Minibinder variants against an actinomycete zinc-finger domain protein

The target was a zinc-finger domain-containing protein from Actinomycetes, possibly a single domain of the full protein.

Target sequence: MTKREPLSPEAVERLIAATEPWLSCDDCFEQIDAAIDKVVDSTGSMSEELRVHLSACAVCCEEARSLAALVAEEHGLSPAEAVARLDAALRIR

The starting design was a helical minibinder of 90 residues: SEVLRELERMADESIRLALEVMEENGMEEEVRRIRAEVDGMSLKEKAELVMELFKEVLEIQKKLPKMPKAVEKAIKAGREFLKALLPYLQ

Predicted structure:
């Protein structure tokens, strides 16, 4: 059992920074539709926060893949092509 | 004041969620000891506990292949409390 670290602005800032960039599943849900449309039609990039979240959260990632497949036709793509564009966007670090 | 009461509610929520993560990850005896102590803590003591538990949750997360919802909730609550607390430390 270690003694607790004293409270200081520097210690608090360090702990907050250790979790950045942060995006919750709820935040992800609010923005995923627009982000997927832009990625599938190559008119925009995915924010760093969203990319990091989808790389770490299997549930949200599977929802994003399903959404990409769903919107593929209106972008002139097969479901597989749309999902491939999402997968490529997630590999950019 | 109302600010201090809100900070204490946020600390209590952060502590509760972090302890649930720890309990689900095999730290049941440590969780039991902390739960017995928390009712007597001042806000300052709770804030120091939040920092300790936040570090523990992050260590648990590093061992997992994906972030469980329980871990996400604990990190979110800890972040919210720490951000709200920060202006009062400067």
């Amino acid at each position: 059992m270690t003694k607790r670290e004293p409270l200081s602005p520097e210690a608090v800032e360090r702990l907050i920074a250790a979790t950045e960039p942060w995006l919750s599943c709820d935040d992800c849900f609010e923005q995923i539709d627009a982000a997927i449309d832009k990625v599938v039609d190559s008119t925009g990039s995915m924010s760093e926060e969203l990319r990091v979240h989808l790389s770490a959260c299997a549930v949200c990632c599977e929802e994003a893949r399903s959404l990409a497949a769903l919107v593929a036709e209106e972008h002139g793509l097969s479901p597989a092509e749309a999902v491939a564009r999402l997968d490529a966007a997630l590999r950019i670090r | 004041s109302e600010v201090l009461r809100e900070l204490e509610r946020m600390a209590d929520e952060s502590i509760r969620l972090a302890l649930e993560v720890m309990e689900e990850n095999g730290m049941e005896e440590e969780v039991r000891r902390i739960r017995a102590e928390v009712d007597g803590m001042s806000l300052k003591e709770k804030a120091e506990l939040v920092m300790e538990l936040f570090k523990e949750v992050l260590e648990i997360q590093k061992k997992l292949p994906k972030m469980p919802k329980a871990v996400e909730k604990a990190i979110k609550a800890g972040r919210e409390f720490l951000k709200a607390l920060l202006p009062y430390l400067q």

The site ran from the target's N-terminal loop (R4 to S8), along a helix bearing V12, L15, I16 and T19, to W22 and a neighbouring patch around A56. The binder faced it mainly with helices 3 and 4 and the loop between them. All structures and changes in binding described here were computed, and none was measured in the lab. Each variant was made from, and compared with, the best design so far, called the template. Target residues are labelled as such, and all others belong to the binder.

1. M41L altered a loop methionine that only grazed target R4. The change seemed to do nothing to predicted binding, and the template was kept. The leucine made no lasting contact with the target, so little had apparently been at stake at this peripheral position.

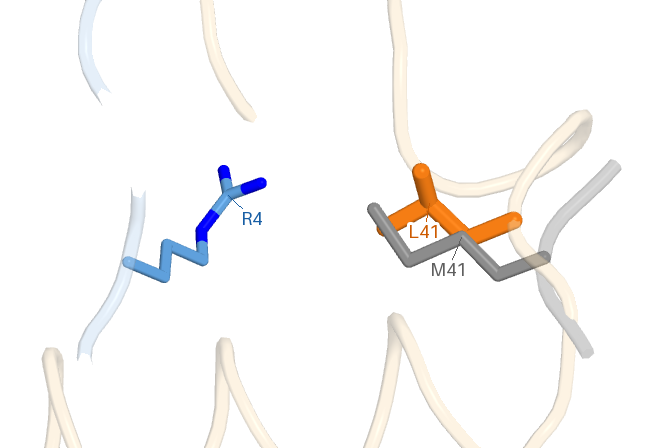
M41L near target R4, with the old side chain in gray, the new one in orange and target residues in blue. Each close-up shows one of several predicted models, with close polar atoms joined by dashes; the description keeps to bonds found in a majority of the models.

2. L86K put a charge on helix 4, where the leucine lay against target P9, V12 and E13. Predicted binding was preserved, and the template stood. The lysine still reached target P9 and V12, as its long aliphatic stem allows, and formed a salt bridge with target E13 that brought no evident gain.

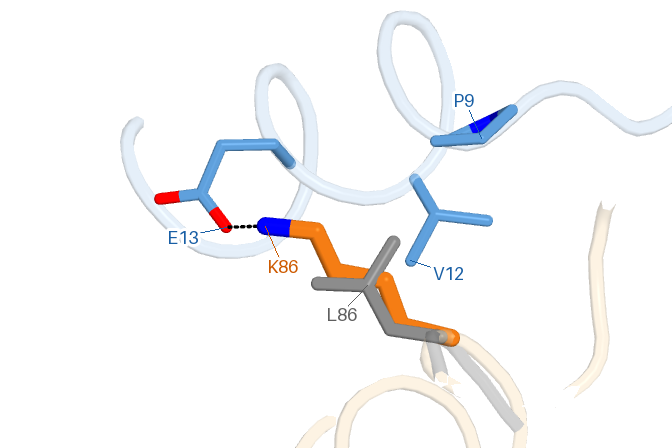
L86K beside target P9, V12 and E13.

3. R16E/L89F combined a charge reversal on helix 1, away from the target, with a larger residue near the end of helix 4, where L89 touched target L7, P9 and V12. With both in place, the modelled binder appeared to match the template, and neither was retained. E16 stayed out of contact, while F89 kept the leucine's partners and added target S8. The site seemed to have room for a ring without rewarding it.

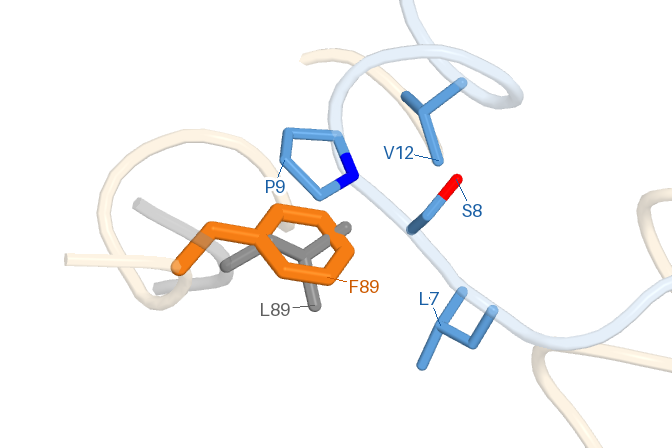
L89F with target L7, S8, P9 and V12.

4. R79L/L89M changed two helix 4 residues. R79 hydrogen-bonded to target T19 and the backbone of target I16, and rested against target T19 and W22; L89 met target L7, P9 and V12. The pair seemed to hurt predicted binding and was dropped. L79 touched target I16, T19 and E20, but lost the hydrogen bonds and target W22, while M89 kept its contacts and added target S8. The missing arginine was the likelier cause, though neither mutation was tested alone.

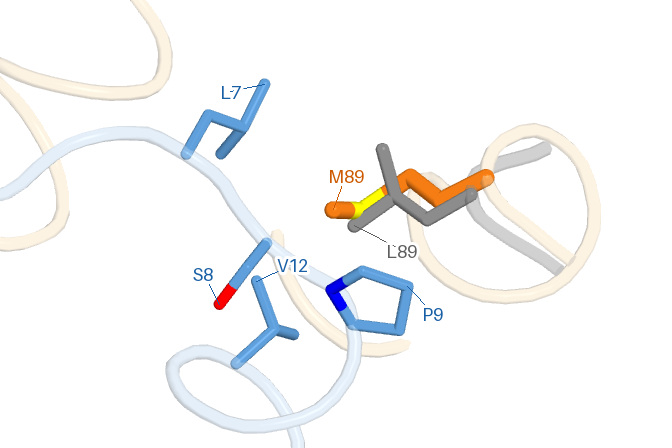
L89M with target L7, S8, P9 and V12, the old binder laid onto the new pose.

5. K73E/K76Q replaced two lysines on helix 4. K73 had no stable target contact, and K76 only brushed target W22, S24 and D26. Predicted binding was improved, and this variant became the template. Q76 hydrogen-bonded to target W22 and lay against target S24, whereas E73 remained out of contact. The shorter, neutral amide may have suited the edge of the tryptophan better, but the gain could not be assigned to either mutation.

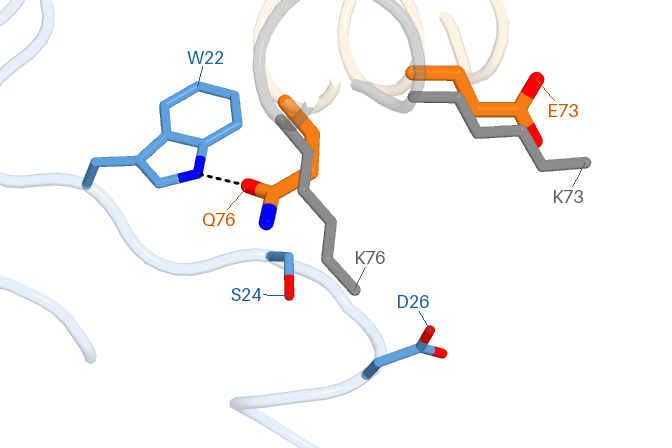
K76Q and K73E, with target W22, S24 and D26.

6. L58N/Q76T changed a helix 3 leucine that rested on target T19, along with the glutamine that bonded to target W22 and touched target S24. The resulting binder was predicted to match the template, which stayed in place. N58 hardly reached target T19, and T76 kept the hydrogen bond to target W22 but left target S24. Neither lost contact appeared essential.

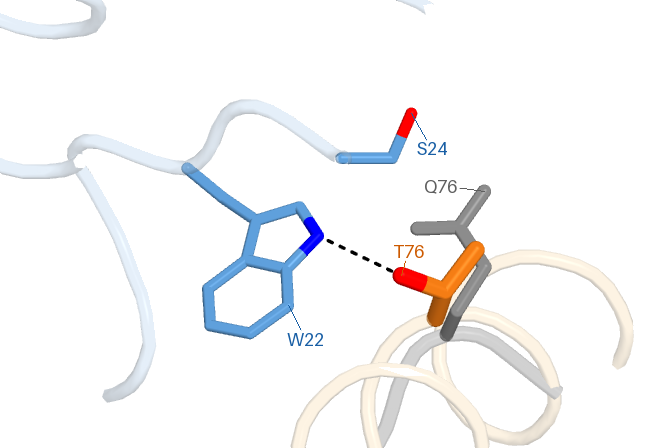
Q76T near target W22 and S24.

7. K44M/R79W replaced a helix 3 lysine that skimmed target L7, and the arginine that hydrogen-bonded to target T19 and lay across target T19 and W22. The change seemed to hurt predicted binding badly and was discarded. M44 settled against target L7, but W79 touched only target W22, and nearby I75 also lost target T19. As in variant 4, losing the arginine's bond to the threonine was a plausible cause, although a second mutation again clouded the result.

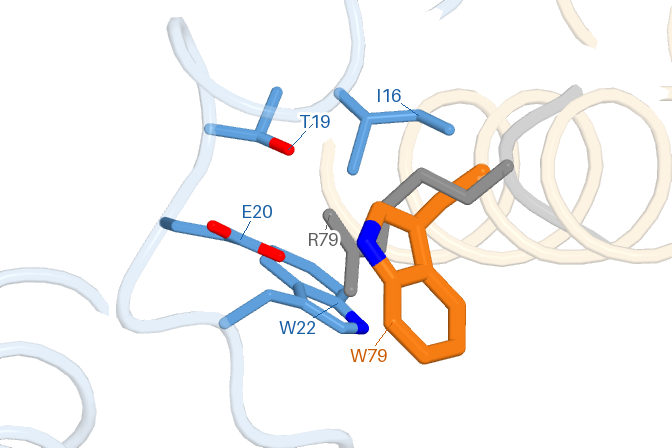
R79W with target I16, T19, E20 and W22.

8. E72F replaced a helix 4 glutamate that contacted target W22, S24 and C25 and hydrogen-bonded to the backbone of target C25. Predicted binding was impaired, so the glutamate stayed. The phenylalanine kept target W22 but otherwise turned to target V52, H53 and A56. A carboxylate can accept a hydrogen bond from a backbone amide, and the new packing apparently did not make up for losing it.

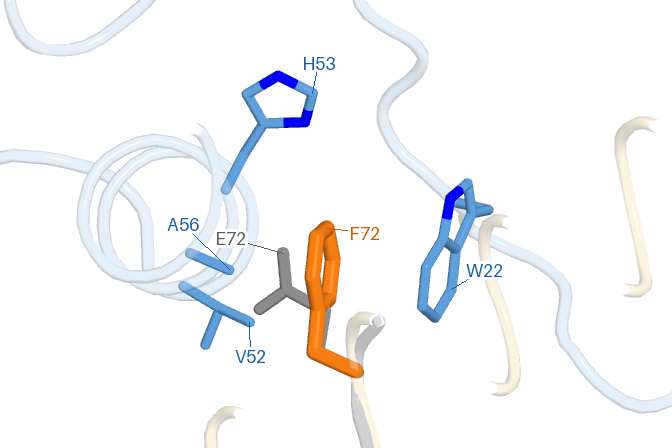
E72F with target W22, V52, H53 and A56, the old binder laid onto the new pose.

9. L49V/Q61R altered helix 3, where L49 leaned on target R4 and Q61 had no persistent target contact. With these in place, the binder was predicted to outbind the template, and both were carried forward. V49 still met target R4, and R61 only grazed target A56. Meanwhile E48 gained contact with target P6 and a hydrogen bond to the backbone of target L7. The mutated residues' own contacts did not explain the gain.

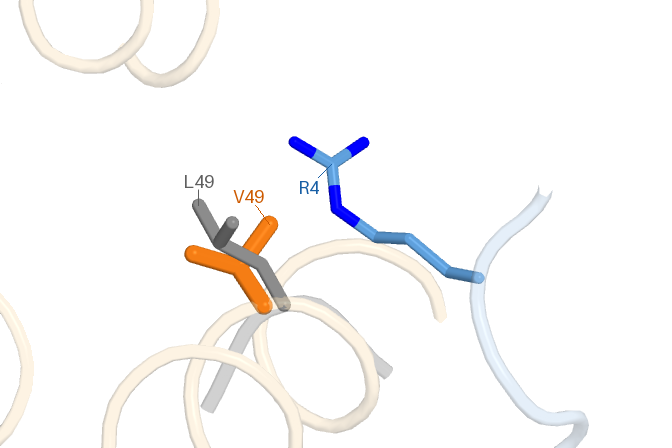
L49V beside target R4.

10. K55I/L89F paired the earlier phenylalanine substitution with a change on helix 3. K55 formed a salt bridge with target E5 and touched target L15, but sat near the like charge of target R14; L89 met target L7 and P9. The pair seemed to do nothing to predicted binding and was not kept. I55 retained only target L15, and F89 added target S8 and V12. Losing an attraction and a repulsion together may have evened out at position 55.

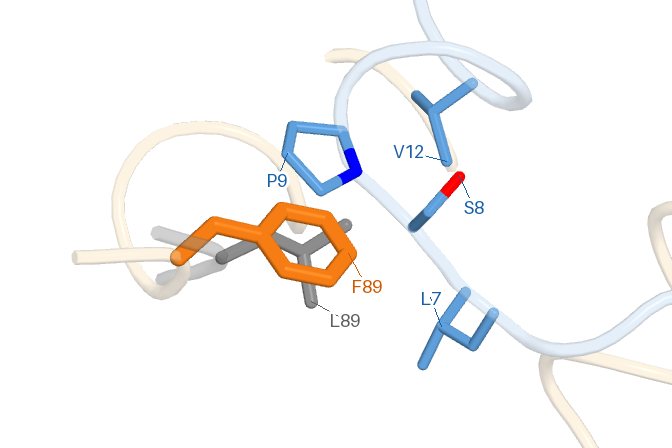
L89F with target L7, S8, P9 and V12.

11. R61P/L86A replaced the arginine that grazed target A56 and the leucine that covered target P9, V12 and E13. Predicted binding was preserved, leaving the template unchanged. P61 made a backbone-to-backbone hydrogen bond with target A58, and A86 scarcely reached target V12. In the loop, L64 gained target A58 and V59 while K66 lost target S55 and A56, so this region seemed able to trade one set of contacts for another.

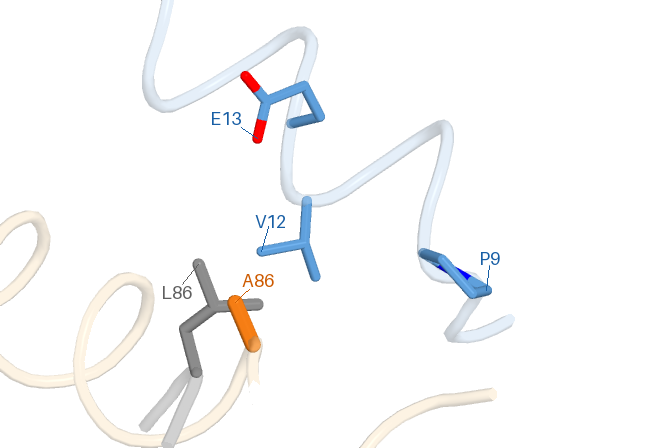
L86A with target P9, V12 and E13.

12. M67N changed a loop methionine that lay against target W22 and shared a backbone hydrogen bond with target A56. With N67 in place, the binder was expected to outbind the template, and it became the new one. The asparagine itself held no steady target contact, and K66 let go of target S55 and A56. However, R61 now lay against target W22, A56 and C57, hydrogen-bonded to target H53, and made a backbone bond with target A58. The benefit was probably indirect, with a rearranged loop letting the arginine move in.

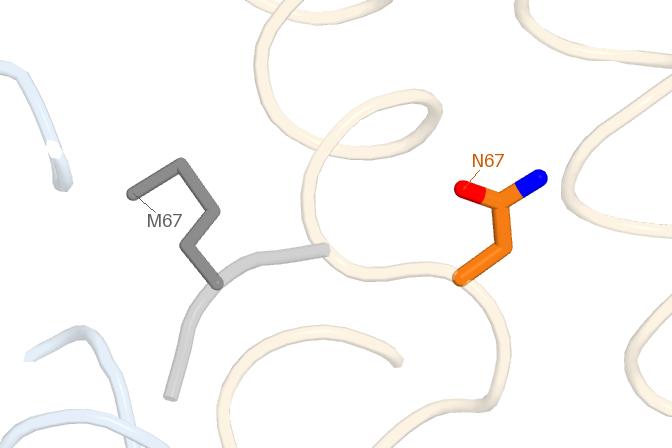
M67N, the old binder laid onto the new pose, with no target residue close enough to draw.

13. R61L replaced that arginine, which spanned target W22, H53, A56, C57 and A58. The change seemed to hurt predicted binding severely and was not adopted. The leucine kept target A56 and C57 and the backbone bond to target A58, but lost target W22 and the hydrogen bond to target H53. Position 61 had tolerated proline while its arginine was barely engaged, so the need for a long, polar side chain apparently arose with M67N.

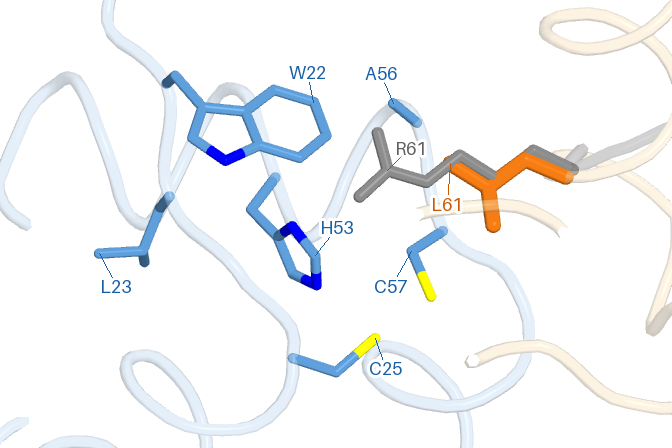
R61L with target W22, H53, A56 and C57.

14. E52Q/E72H removed two acidic groups. E52 on helix 3 lay against target R4 in a salt bridge, and E72 touched target W22, S24 and C25 while bonding to the C25 backbone. Predicted binding was greatly impaired, and the template was retained. Q52 traded the salt bridge for hydrogen bonds to target R4 and T2, and touched target M1 and K3. H72 kept target W22 and S24 but lost target C25. That loss echoed variant 8, though the missing salt bridge may also have contributed.

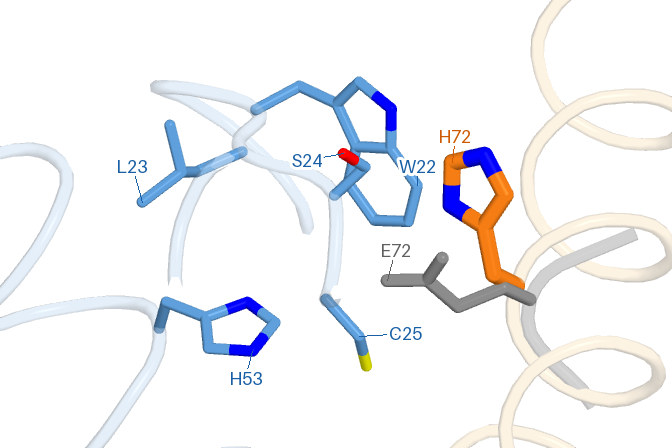
E72H with target W22, S24, C25 and H53.

15. L86A, this time alone, shortened the leucine facing target P9, V12 and E13. The modelled binder appeared to match the template, and the leucine was kept. The alanine made only a glancing contact with target V12. Together with variants 2 and 11, this suggested that the leucine's packing contributed little.

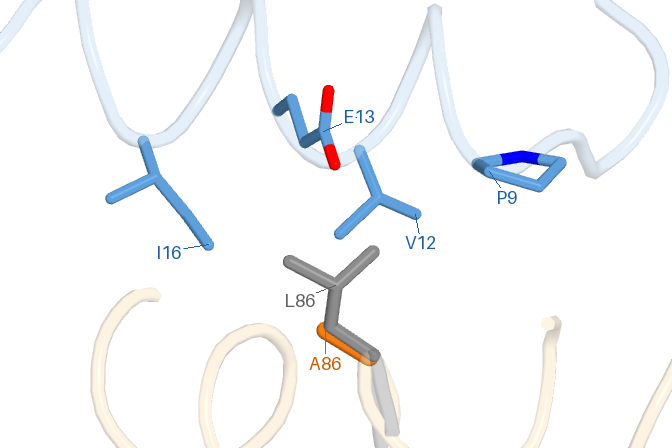
L86A with target P9, V12, E13 and I16.

16. K55R lengthened the residue that paired with target E5, touched target L15 and sat close to target R14. The change seemed to do nothing to predicted binding and was not carried forward. The arginine kept the salt bridge and the contact with target L15, and was no longer close to target R14. That repulsion had presumably been minor.

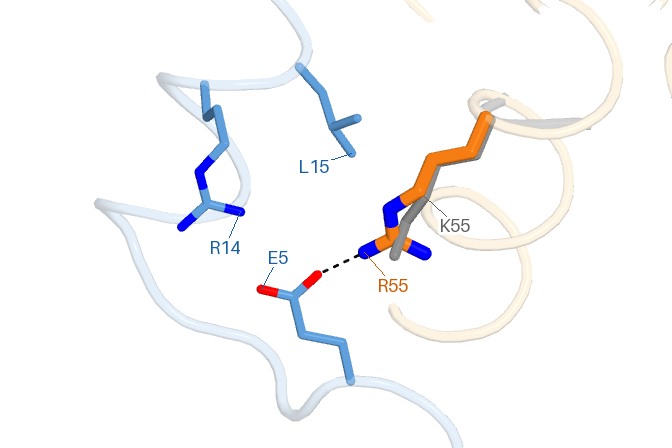
K55R with target E5, R14 and L15.

17. V49S/Q76Y replaced the valine against target R4 and the glutamine, which by now simply rested on target W22. Predicted binding was preserved, and the template stood. S49 lost contact with the target, E48 came away from target P6 and L7, and Y76 still touched target W22. Positions 49 and 76 both seemed permissive, and the E48 contacts looked dispensable.

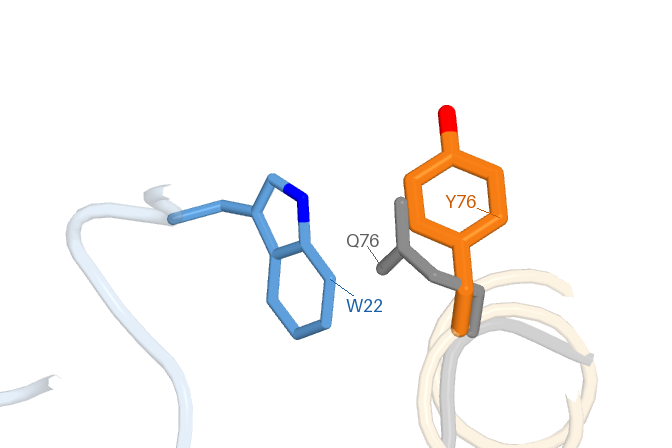
Q76Y beside target W22.

18. R61W/Q76L replaced two neighbours of target W22. Q76 rested on it, while R61 also touched target A56 and C57 and hydrogen-bonded to target H53 and the backbone of target A58. With both mutations, the binder was predicted to underperform the template, and they were dropped. L76 still met target W22, and W61 kept the arginine's partners but touched target H53 without a hydrogen bond. That missing bond, shared with R61L, was the likelier cause, although Q76L was not tested alone.

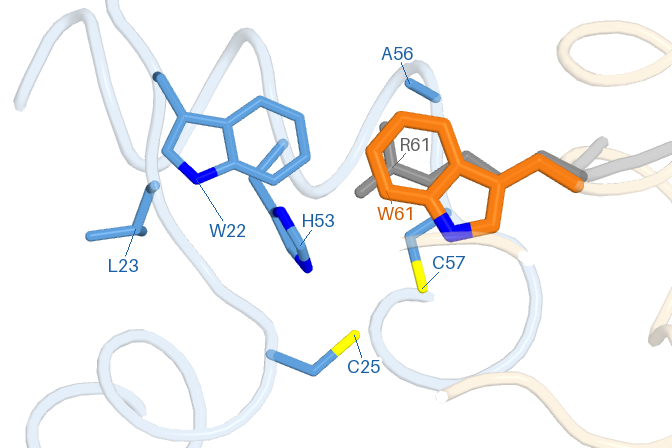
R61W with target W22, H53, A56 and C57.

The best design was variant 12, carrying L49V/Q61R/M67N/K73E/K76Q. It was predicted to bind far better than the starting design, with a confidently modelled interface.

Final sequence: SEVLRELERMADESIRLALEVMEENGMEEEVRRIRAEVDGMSLKEKAEVVMELFKEVLEIRKKLPKNPKAVEEAIQAGREFLKALLPYLQ

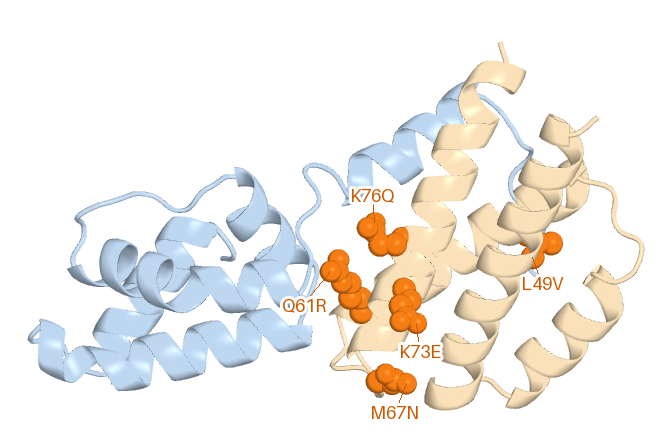
The final complex, with the target in pale blue, the binder in pale orange and side chains that differ from the start as orange spheres.

Overall, the predictions favored polar side chains that lay against target W22 while hydrogen-bonding to residues around it. These were arginine at binder position 61, reaching target H53 once N67 was in the loop; glutamate at 72, bonding to the backbone of target C25; and arginine at 79, bonding to target T19. In the final arrangement, hydrophobic or aromatic replacements were best avoided at all three. The evidence was direct at 61 and 72, and came only from paired mutations at 79. The salt bridge from E52 to target R4 also looked worth keeping, though its contribution was never isolated.

Binder A47, M51, F54 and L82 covered the hydrophobic strip of target L7, V12, L15 and I16. Nonpolar side chains suited that surface chemically, but these positions were never varied. Positions 41, 49, 55, 58, 76, 86 and 89 tolerated substitution, and neither an added salt bridge at 86 nor a larger ring at 89 improved predicted binding. The predictions favored preserving the hydrogen bonds around target W22 over adding contacts at the margins.